The target is a phage-related protein from Pseudomonadota.

Target sequence: MPTNTLVVADVTVRQDSQGRFNLNDLHTAAGGLKKHQPSNWLRSEQAVDLIAELDIPGIPGVSRIRGRSGGTFVVKELVYAYAMWISPKFHLEVIRSYDRLATKGVAVHHTAAEDVLNDPLKYMGAILDQARELQVM

Starting nanobody, numbered sequentially along the chain: DVQLQESGGGLVQAGGSLRLSCAASGSILGAFIYGWWRQAPGKEREFVARITRYGKEKLADSVKGRFTISIDSAENTLALQMNRLKPEDTAVYYCFAFDFRIYWGQGTQVTVSS

The two are predicted to dock like this:
């Protein structure tokens, strides 16, 4: 069973009552670079268009909560998209995993791509942690 | 925060046209996604159309080719042009704006008679 928690550098990223993930926590845990500020990504045309495609009845894909325990909480799809935006390594692994599934069909091999498909949040957390450690000055 | 007010609803014969407007009390340029939902009596609210601040549009299949959505930033309004109206289009129409929270208007009644 895939995990529904996101841990980066031993920090558990907060979730709201709807199961959405705190992008501010993820940003901080992944190294906190100013160029990776969630607000910069969320205001981009690509992210806005993606949010609009998630415009489904009922639950919005993004929720902003003000205050010290607040932040911008997003659905899992936007967590992946944000992670792909800040980590080319993770982005490439997602692309290759999709391509293998689309071209190879039904068999799942015991590889790194299988880890992405079987436990995507855990795999993403590990990649972001590795990228953060390589950037330490 | 954005406060929204719809106008332009009313009674129209089938085949006719109406233009709905949605005025924003704050800057509509600050929101990222705008749109319209409608609710017929006894039914759940349904999606009609939306547009992003970058111009990407989506319309429900039931209204494609008949309705057009637009933003007039100079007038600080969102518009829905409704052509070739059918009795099935009868509903209360609500505008919305999204700026990491959803803001809804009060709704305006559209009634299409046969």
């Amino acid at each position: 069973m895939p995990t529904n928690t996101l841990v980066v550098a031993d920090v558990t990223v907060r979730q709201d009552s709807q199961g959405r993930f705190n992008l501010n926590d993820l940003h901080t845990a992944a190294g906190g670079l100013k160029k990776h500020q969630p607000s910069n990504w969320l205001r981009s045309e690509q992210a806005v268009d993606l949010i609009a495609e998630l415009d489904i009845p009922g639950i919005p894909g993004v929720s902003r909560i003000r205050g010290r325990s607040g932040g911008t909480f997003v659905v899992k799809e936007l967590v992946y998209a944000y992670a792909m935006w800040i980590s080319p390594k993770f982005h490439l692994e997602v692309i290759r995993s999709y391509d293998r599934l689309a071209t190879k069909g039904v068999a799942v091999h015991h590889t790194a791509a299988e880890d992405v498909l079987n436990d995507p949040l855990k795999y993403m957390g590990a990649i972001l942690d590795q990228a953060r450690e390589l950037q330490v000055m | 925060d954005v406060q929204l007010q719809e106008s332009g609803g009313g009674l129209v014969q089938a085949g006719g046209s109406l233009r709905l407007s949605c005025a924003a009390s704050g800057s509509i340029l600050g929101a990222f996604i705008y749109g319209w939902w409608r609710q017929a009596p006894g039914k759940e609210r349904e999606f009609v159309a939306r547009i992003t601040r970058y111009g990407k549009e989506k319309l429900a299949d039931s209204v494609k080719g008949r309705f057009t959505i637009s933003i007039d930033s100079a007038e600080n309004t969102l518009a829905l042009q409704m052509n070739r109206l059918k009795p099935e289009d009868t509903a209360v129409y609500y505008c919305f704006a999204f700026d990491f929270r959803i803001y809804w208007g009060q709704g305006t009644q559209v009634t299409v008679s046969s």

Every structure and effect on binding here is computed by a prediction model, so each is an informed guess rather than a measurement.

We begin with Phe96Leu + Phe100Val in the binder's CDR3. Phe96 has no steady contact, while Phe100 rests against the target's Leu42, Val62 and Arg64 and shares a backbone hydrogen bond with Arg64. The predicted effect is strongly negative. The model cannot place the nanobody reliably, perhaps because valine covers too little of that patch, though Leu96 may share the blame.

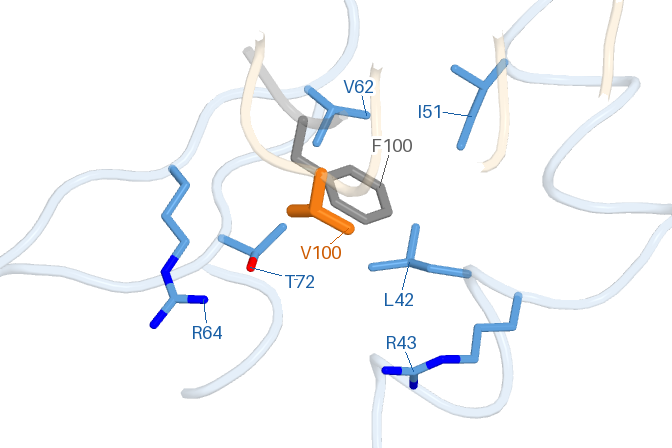
Phe100Val near target Leu42, Val62 and Arg64, with the old side chain gray, the new one orange and target residues blue. Here and below, any dashes link polar atoms that lie close in one sampled model; the description keeps to bonds found in a majority of the models.

The starting design remains our baseline for Phe32Leu + Phe98Ile. Phe32, in CDR1, lies against the target's Arg43 and Val48, and Phe98 against Ile51. Predicted binding is essentially unchanged, so neither substitution is kept. Leu32 holds the same partners, while Ile98 only grazes Asp55. Apparently neither ring is essential here.

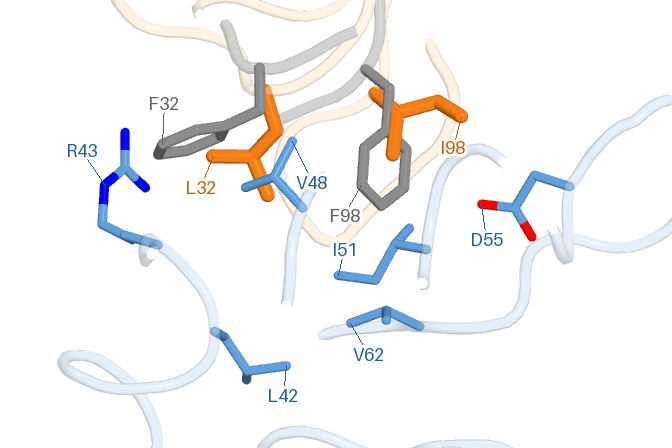
Phe32Leu and Phe98Ile near target Arg43, Val48, Ile51 and Asp55.

Phe32Thr + Ile33Leu + Phe98Val revisits those positions and adds Ile33, which touches the target's Ile51 and Ala52. By the model, this variant is less likely to bind. Thr32 meets Val48 and Ile51, Leu33 keeps only Ala52, and Val98 brushes Gly58. The pose shifts and Phe100 loses its backbone bond, suggesting that the reshaped hydrophobic face seats differently on the target helix.

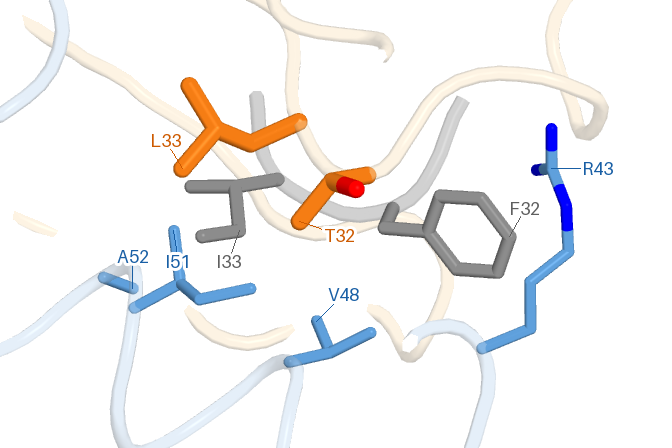
Phe32Thr and Ile33Leu near target Arg43, Val48, Ile51 and Ala52.

Next comes Thr52Asp + Phe100Ile. Thr52, in CDR2, sits on the target's Val48, and Phe100 covers the patch around Val62. The predicted effect is sharply negative, with no dependable pose. A carboxylate probably suits neither Val48 nor the acidic helix around it, and isoleucine lacks the ring's reach.

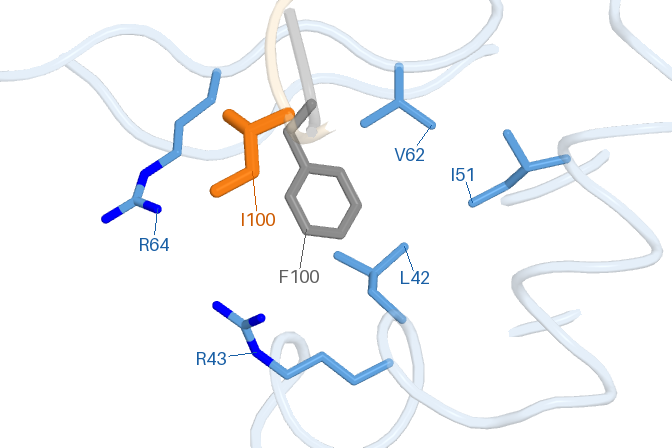
Phe100Ile, laid onto the baseline pose, near target Leu42, Val62 and Arg64.

In Gly30Asp + Phe100Tyr, CDR1's Gly30 has no steady partner, and the ring on Leu42, Val62 and Arg64 acquires a hydroxyl. The model finds this variant more likely to bind, and it becomes the baseline. Asp30 makes a backbone hydrogen bond to the target's Arg43. Tyr100 lies against Val62, Arg64 and Thr72 and hydrogen-bonds to Arg64. The binder's Arg101 also no longer sits near the like-charged target Arg66. Either substitution could be responsible.

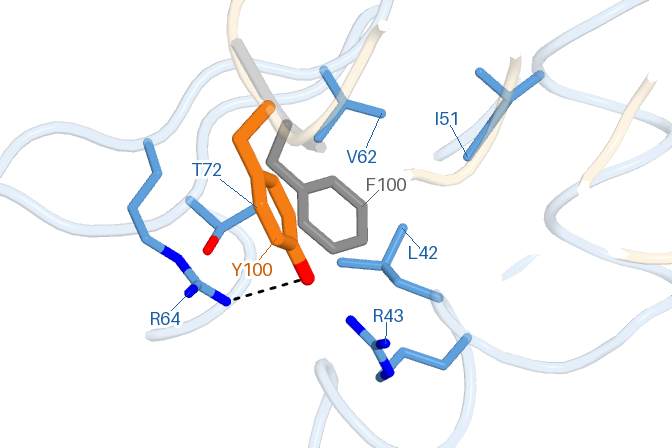
Phe100Tyr near target Leu42, Val62, Arg64 and Thr72.

Now consider Arg50Ser + Tyr54Gly + Tyr100Gln. In CDR2, Arg50 touches the target's Ala52 and forms a salt bridge with Glu53. Tyr54 hydrogen-bonds to the Arg43 backbone and covers Ser44, Glu45 and Val48, while Tyr100 holds the Arg64 patch. The predicted effect is heavily negative. No convincing complex emerges, plausibly because a charge pair and both rings disappear together.

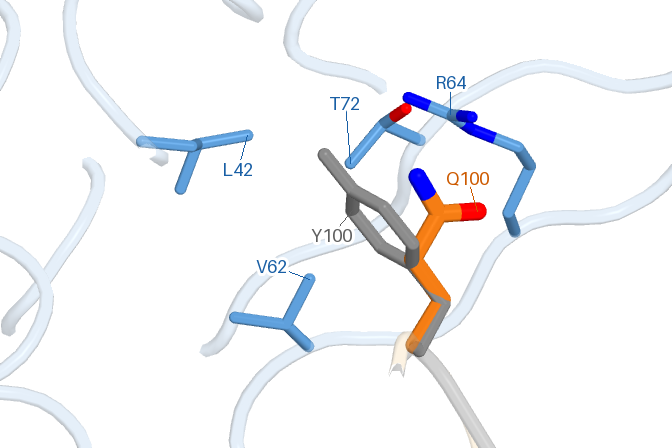
Tyr100Gln, laid onto the baseline pose, near target Val62, Arg64 and Thr72.

Arg50Tyr + Tyr54Gln changes the same CDR2 residues, the partners of Glu53 and the helix's beginning, while leaving Tyr100 alone. By the model, binding is far less likely, and the placement is uncertain. Tyrosine cannot replace the positive charge, and glutamine offers no broad ring, so either loss may matter.

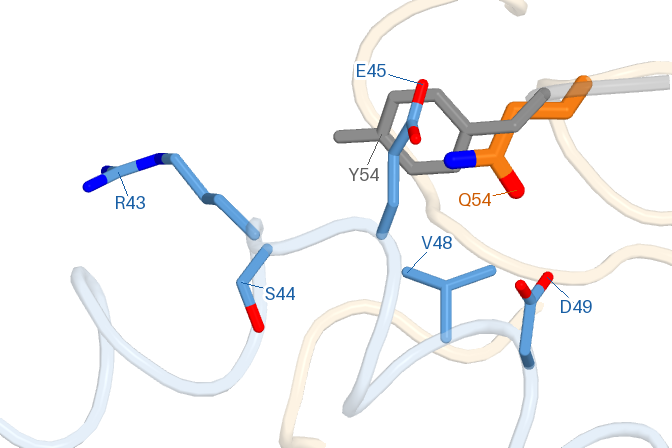
Tyr54Gln near target Arg43, Ser44, Glu45 and Val48.

With Tyr54Arg + Lys56Val, we alter the ring over Ser44, Glu45 and Val48, and a lysine that forms a salt bridge with the target's Asp49. Again the predicted effect is strongly negative, without a trustworthy pose. Arginine might seem suited to this acidic surface, but it apparently cannot make up for the ring and the lysine together.

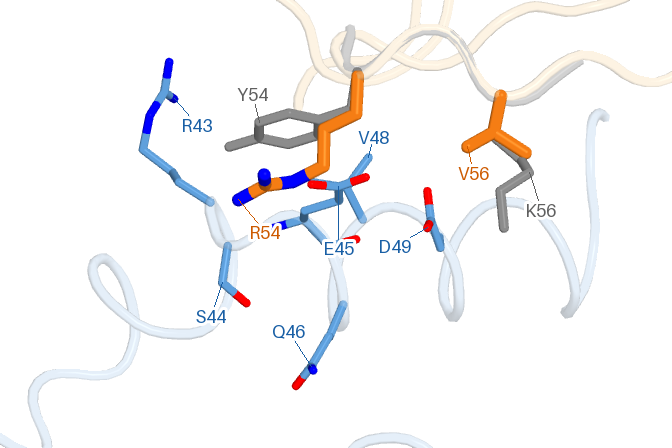
Tyr54Arg and Lys56Val, laid onto the baseline pose, near target Glu45, Val48 and Asp49.

The next trial is Ile33Val + Phe98Ile + Arg101Gly. Ile33 touches the target's Ile51 and Ala52, Phe98 now reaches Ile51, Pro60 and Val62, and Arg101 has no steady partner. The predicted effect is positive, and all three substitutions enter the baseline. Val33 keeps Ala52 and Ile98 only skims Ile51, but Phe32 gains Leu42 and Ile51. Gly101 forms a backbone-to-backbone hydrogen bond with Val62. Glycine's flexibility and the smaller neighbors may let CDR3 settle against the target strand.

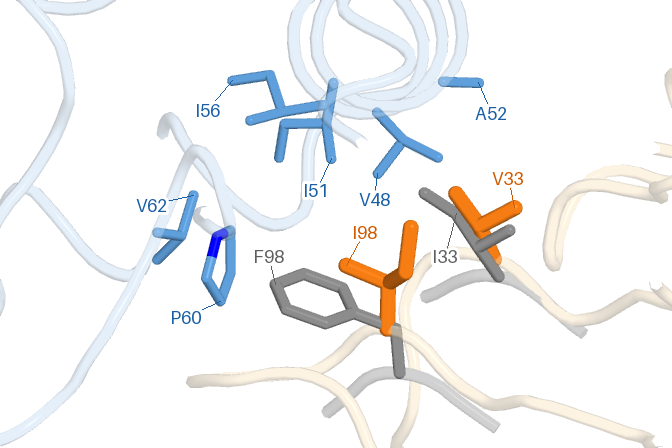
Ile33Val and Phe98Ile near target Ile51, Ala52, Pro60 and Val62.

Asp99Leu + Tyr100Ala stays in CDR3, where Asp99 grazes the target's Val62 and Tyr100 spans Val62, Arg64 and Thr72. The model rates this variant much less likely to bind. Leu99 still only grazes Val62, and Ala100 retains just Arg64. The lost ring surface is the likeliest explanation.

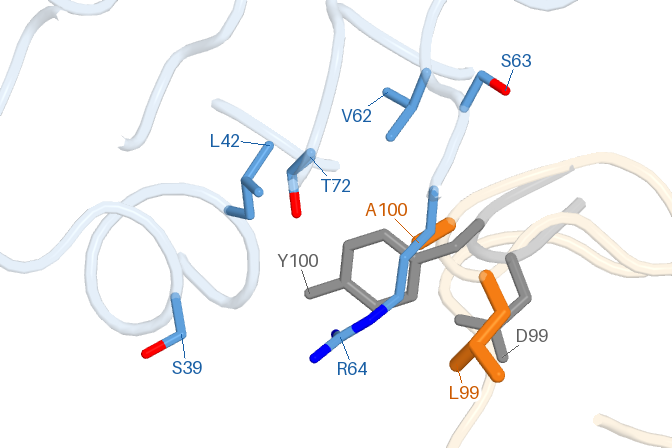
Asp99Leu and Tyr100Ala near target Val62, Arg64 and Thr72.

Tyr54Trp + Tyr100Phe exchanges aromatics at the helix's beginning and on the Arg64 patch. Here the predicted effect is strongly negative. Yet Trp54 keeps the Arg43 backbone bond, and both rings keep their neighbors, so the contacts do not explain the drop. Phenylalanine serves at position 100 in the starting design, which casts some suspicion on the bulkier tryptophan.

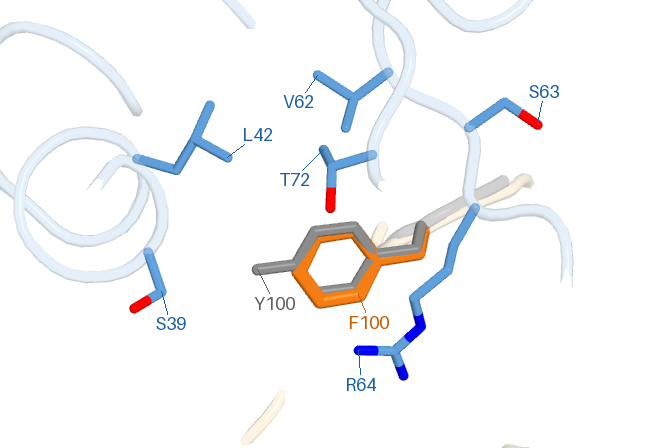
Tyr100Phe near target Val62, Arg64 and Thr72.

Phe32Leu + Thr52Asp + Tyr100Trp involves every CDR. Phe32 now touches the target's Leu42, Arg43, Val48 and Ile51, Thr52 sits on Val48, and Tyr100 lies on the strand patch. Binding becomes far less likely in the model, which finds no reliable arrangement. Leu32 is tolerated in an earlier setting, whereas Asp52 appears in both a previous collapse and this one. That makes aspartate a suspect, although tryptophan may also crowd its site.

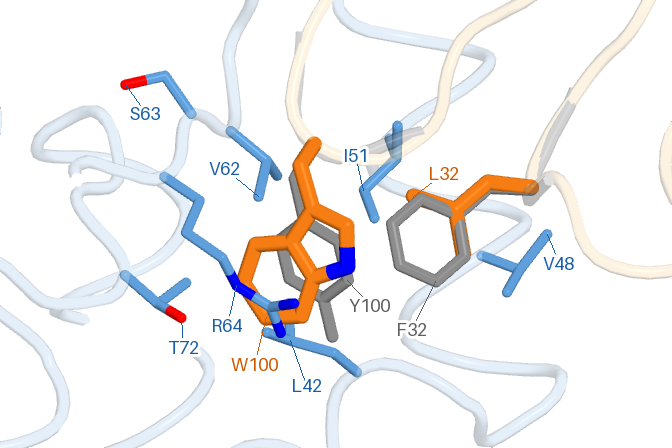
Phe32Leu and Tyr100Trp, laid onto the baseline pose, near target Leu42, Val48, Val62 and Arg64.

In Tyr54Leu + Lys56Met, hydrophobic side chains replace the tyrosine bonded to the target's Arg43 and the lysine, now paired with both Glu45 and Asp49. The predicted effect is severely negative, and the pose is unresolved. Methionine has roughly lysine's length without its charge, and leucine has no hydroxyl, so both are probably poor matches for this polar surface.

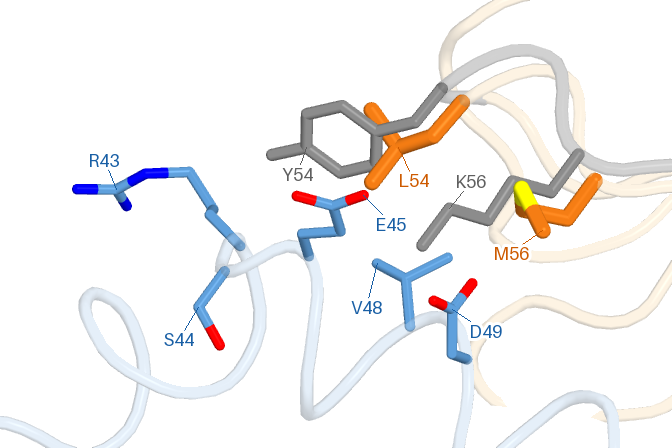
Tyr54Leu and Lys56Met near target Arg43, Glu45 and Asp49.

Arg53Leu + Ile102Asn changes a CDR2 residue on the target's Val48 and a CDR3 residue on Pro60. By the model, the result is more likely to bind, and we carry both forward. Each new residue keeps its predecessor's partner. Elsewhere, Tyr54 adds a hydrogen bond to the Glu45 backbone, Tyr100 regains one to Arg64, and framework Trp104 meets Ile56. Leucine may suit Val48 better than a charged side chain does, but the gain could also reflect a subtle resettling of the loops.

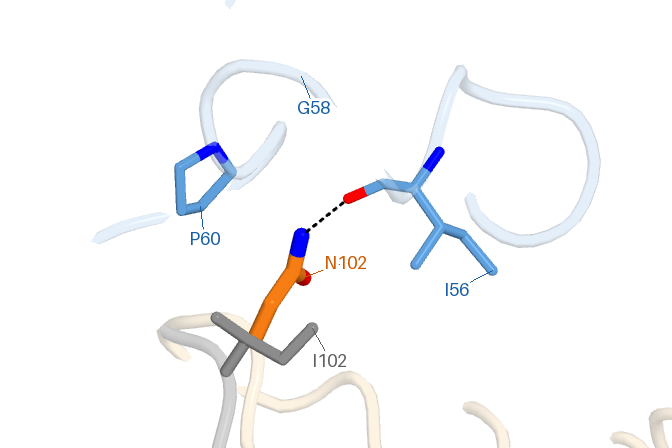
Ile102Asn near target Ile56, Gly58 and Pro60.

Ala31Leu + Tyr34Ile + Gly55Arg changes CDR1 and CDR2 residues that have no steady target contact. The predicted effect is about neutral, and the baseline stands. The replacements make no steady contact either. The binder's Lys58 takes over the Glu53 salt bridge from Arg50, Ile98 gains Ile51, and Arg50 and Thr52 lose their packing, changes that seem to balance out.

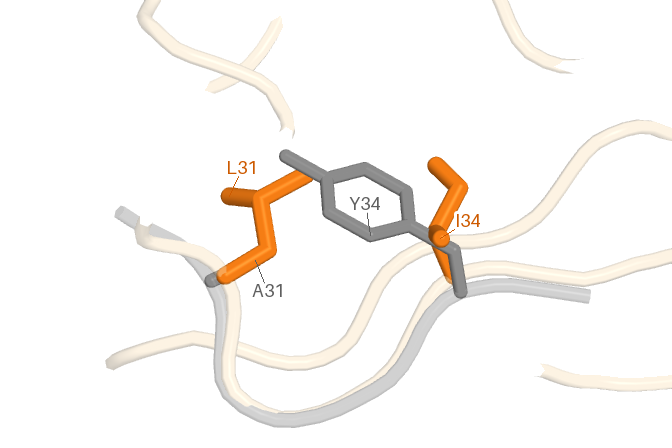
Ala31Leu and Tyr34Ile, with no target residue close enough to be drawn.

The best design overall therefore carries Gly30Asp + Ile33Val + Arg53Leu + Phe98Ile + Phe100Tyr + Arg101Gly + Ile102Asn. By the model, it is far more likely to bind than the starting nanobody, and its interface is predicted with confidence.

Final sequence: DVQLQESGGGLVQAGGSLRLSCAASGSILDAFVYGWWRQAPGKEREFVARITLYGKEKLADSVKGRFTISIDSAENTLALQMNRLKPEDTAVYYCFAIDYGNYWGQGTQVTVSS

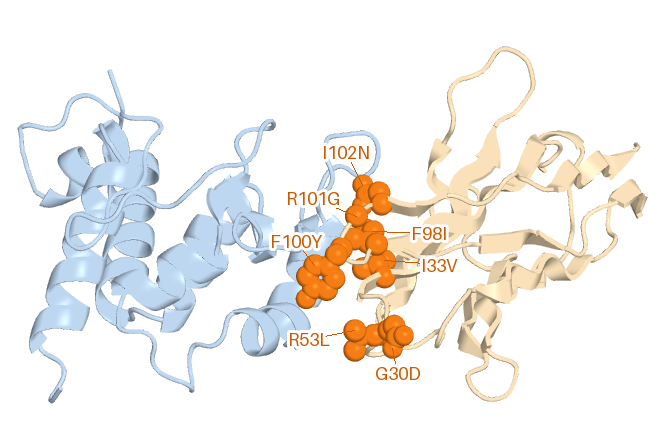
The final complex, with the target pale blue, the binder pale orange and side chains that differ from the start shown as orange spheres.

So what does this target want? Since substitutions always come in groups, each preference is an inference. The predictions favor tyrosine at binder position 54, capping the start of the target helix, and at position 100, lying across Val62, Arg64 and Thr72. They favor positive side chains, Arg50 and Lys56, opposite the target's Glu53, Glu45 and Asp49. The helix's hydrophobic face, around Val48, Ile51 and Ala52, takes uncharged partners such as Phe32, Val33, Thr52 and Leu53.

The favored design also uses backbone hydrogen bonds, from Leu29 and Asp30 to the target's Arg43 and from a flexible Gly101 to Val62. The binder's Trp37, Phe96, Ile98 and Trp104 gather around the target's Ile56, with Asn102 on Pro60.

The predictions argue against replacing Tyr54, putting a non-aromatic residue at 100 or an acid at 52, and giving up the positive charges that face the acidic helix. Even swaps among aromatics deserve caution, while changes away from the contact surface appear to offer little.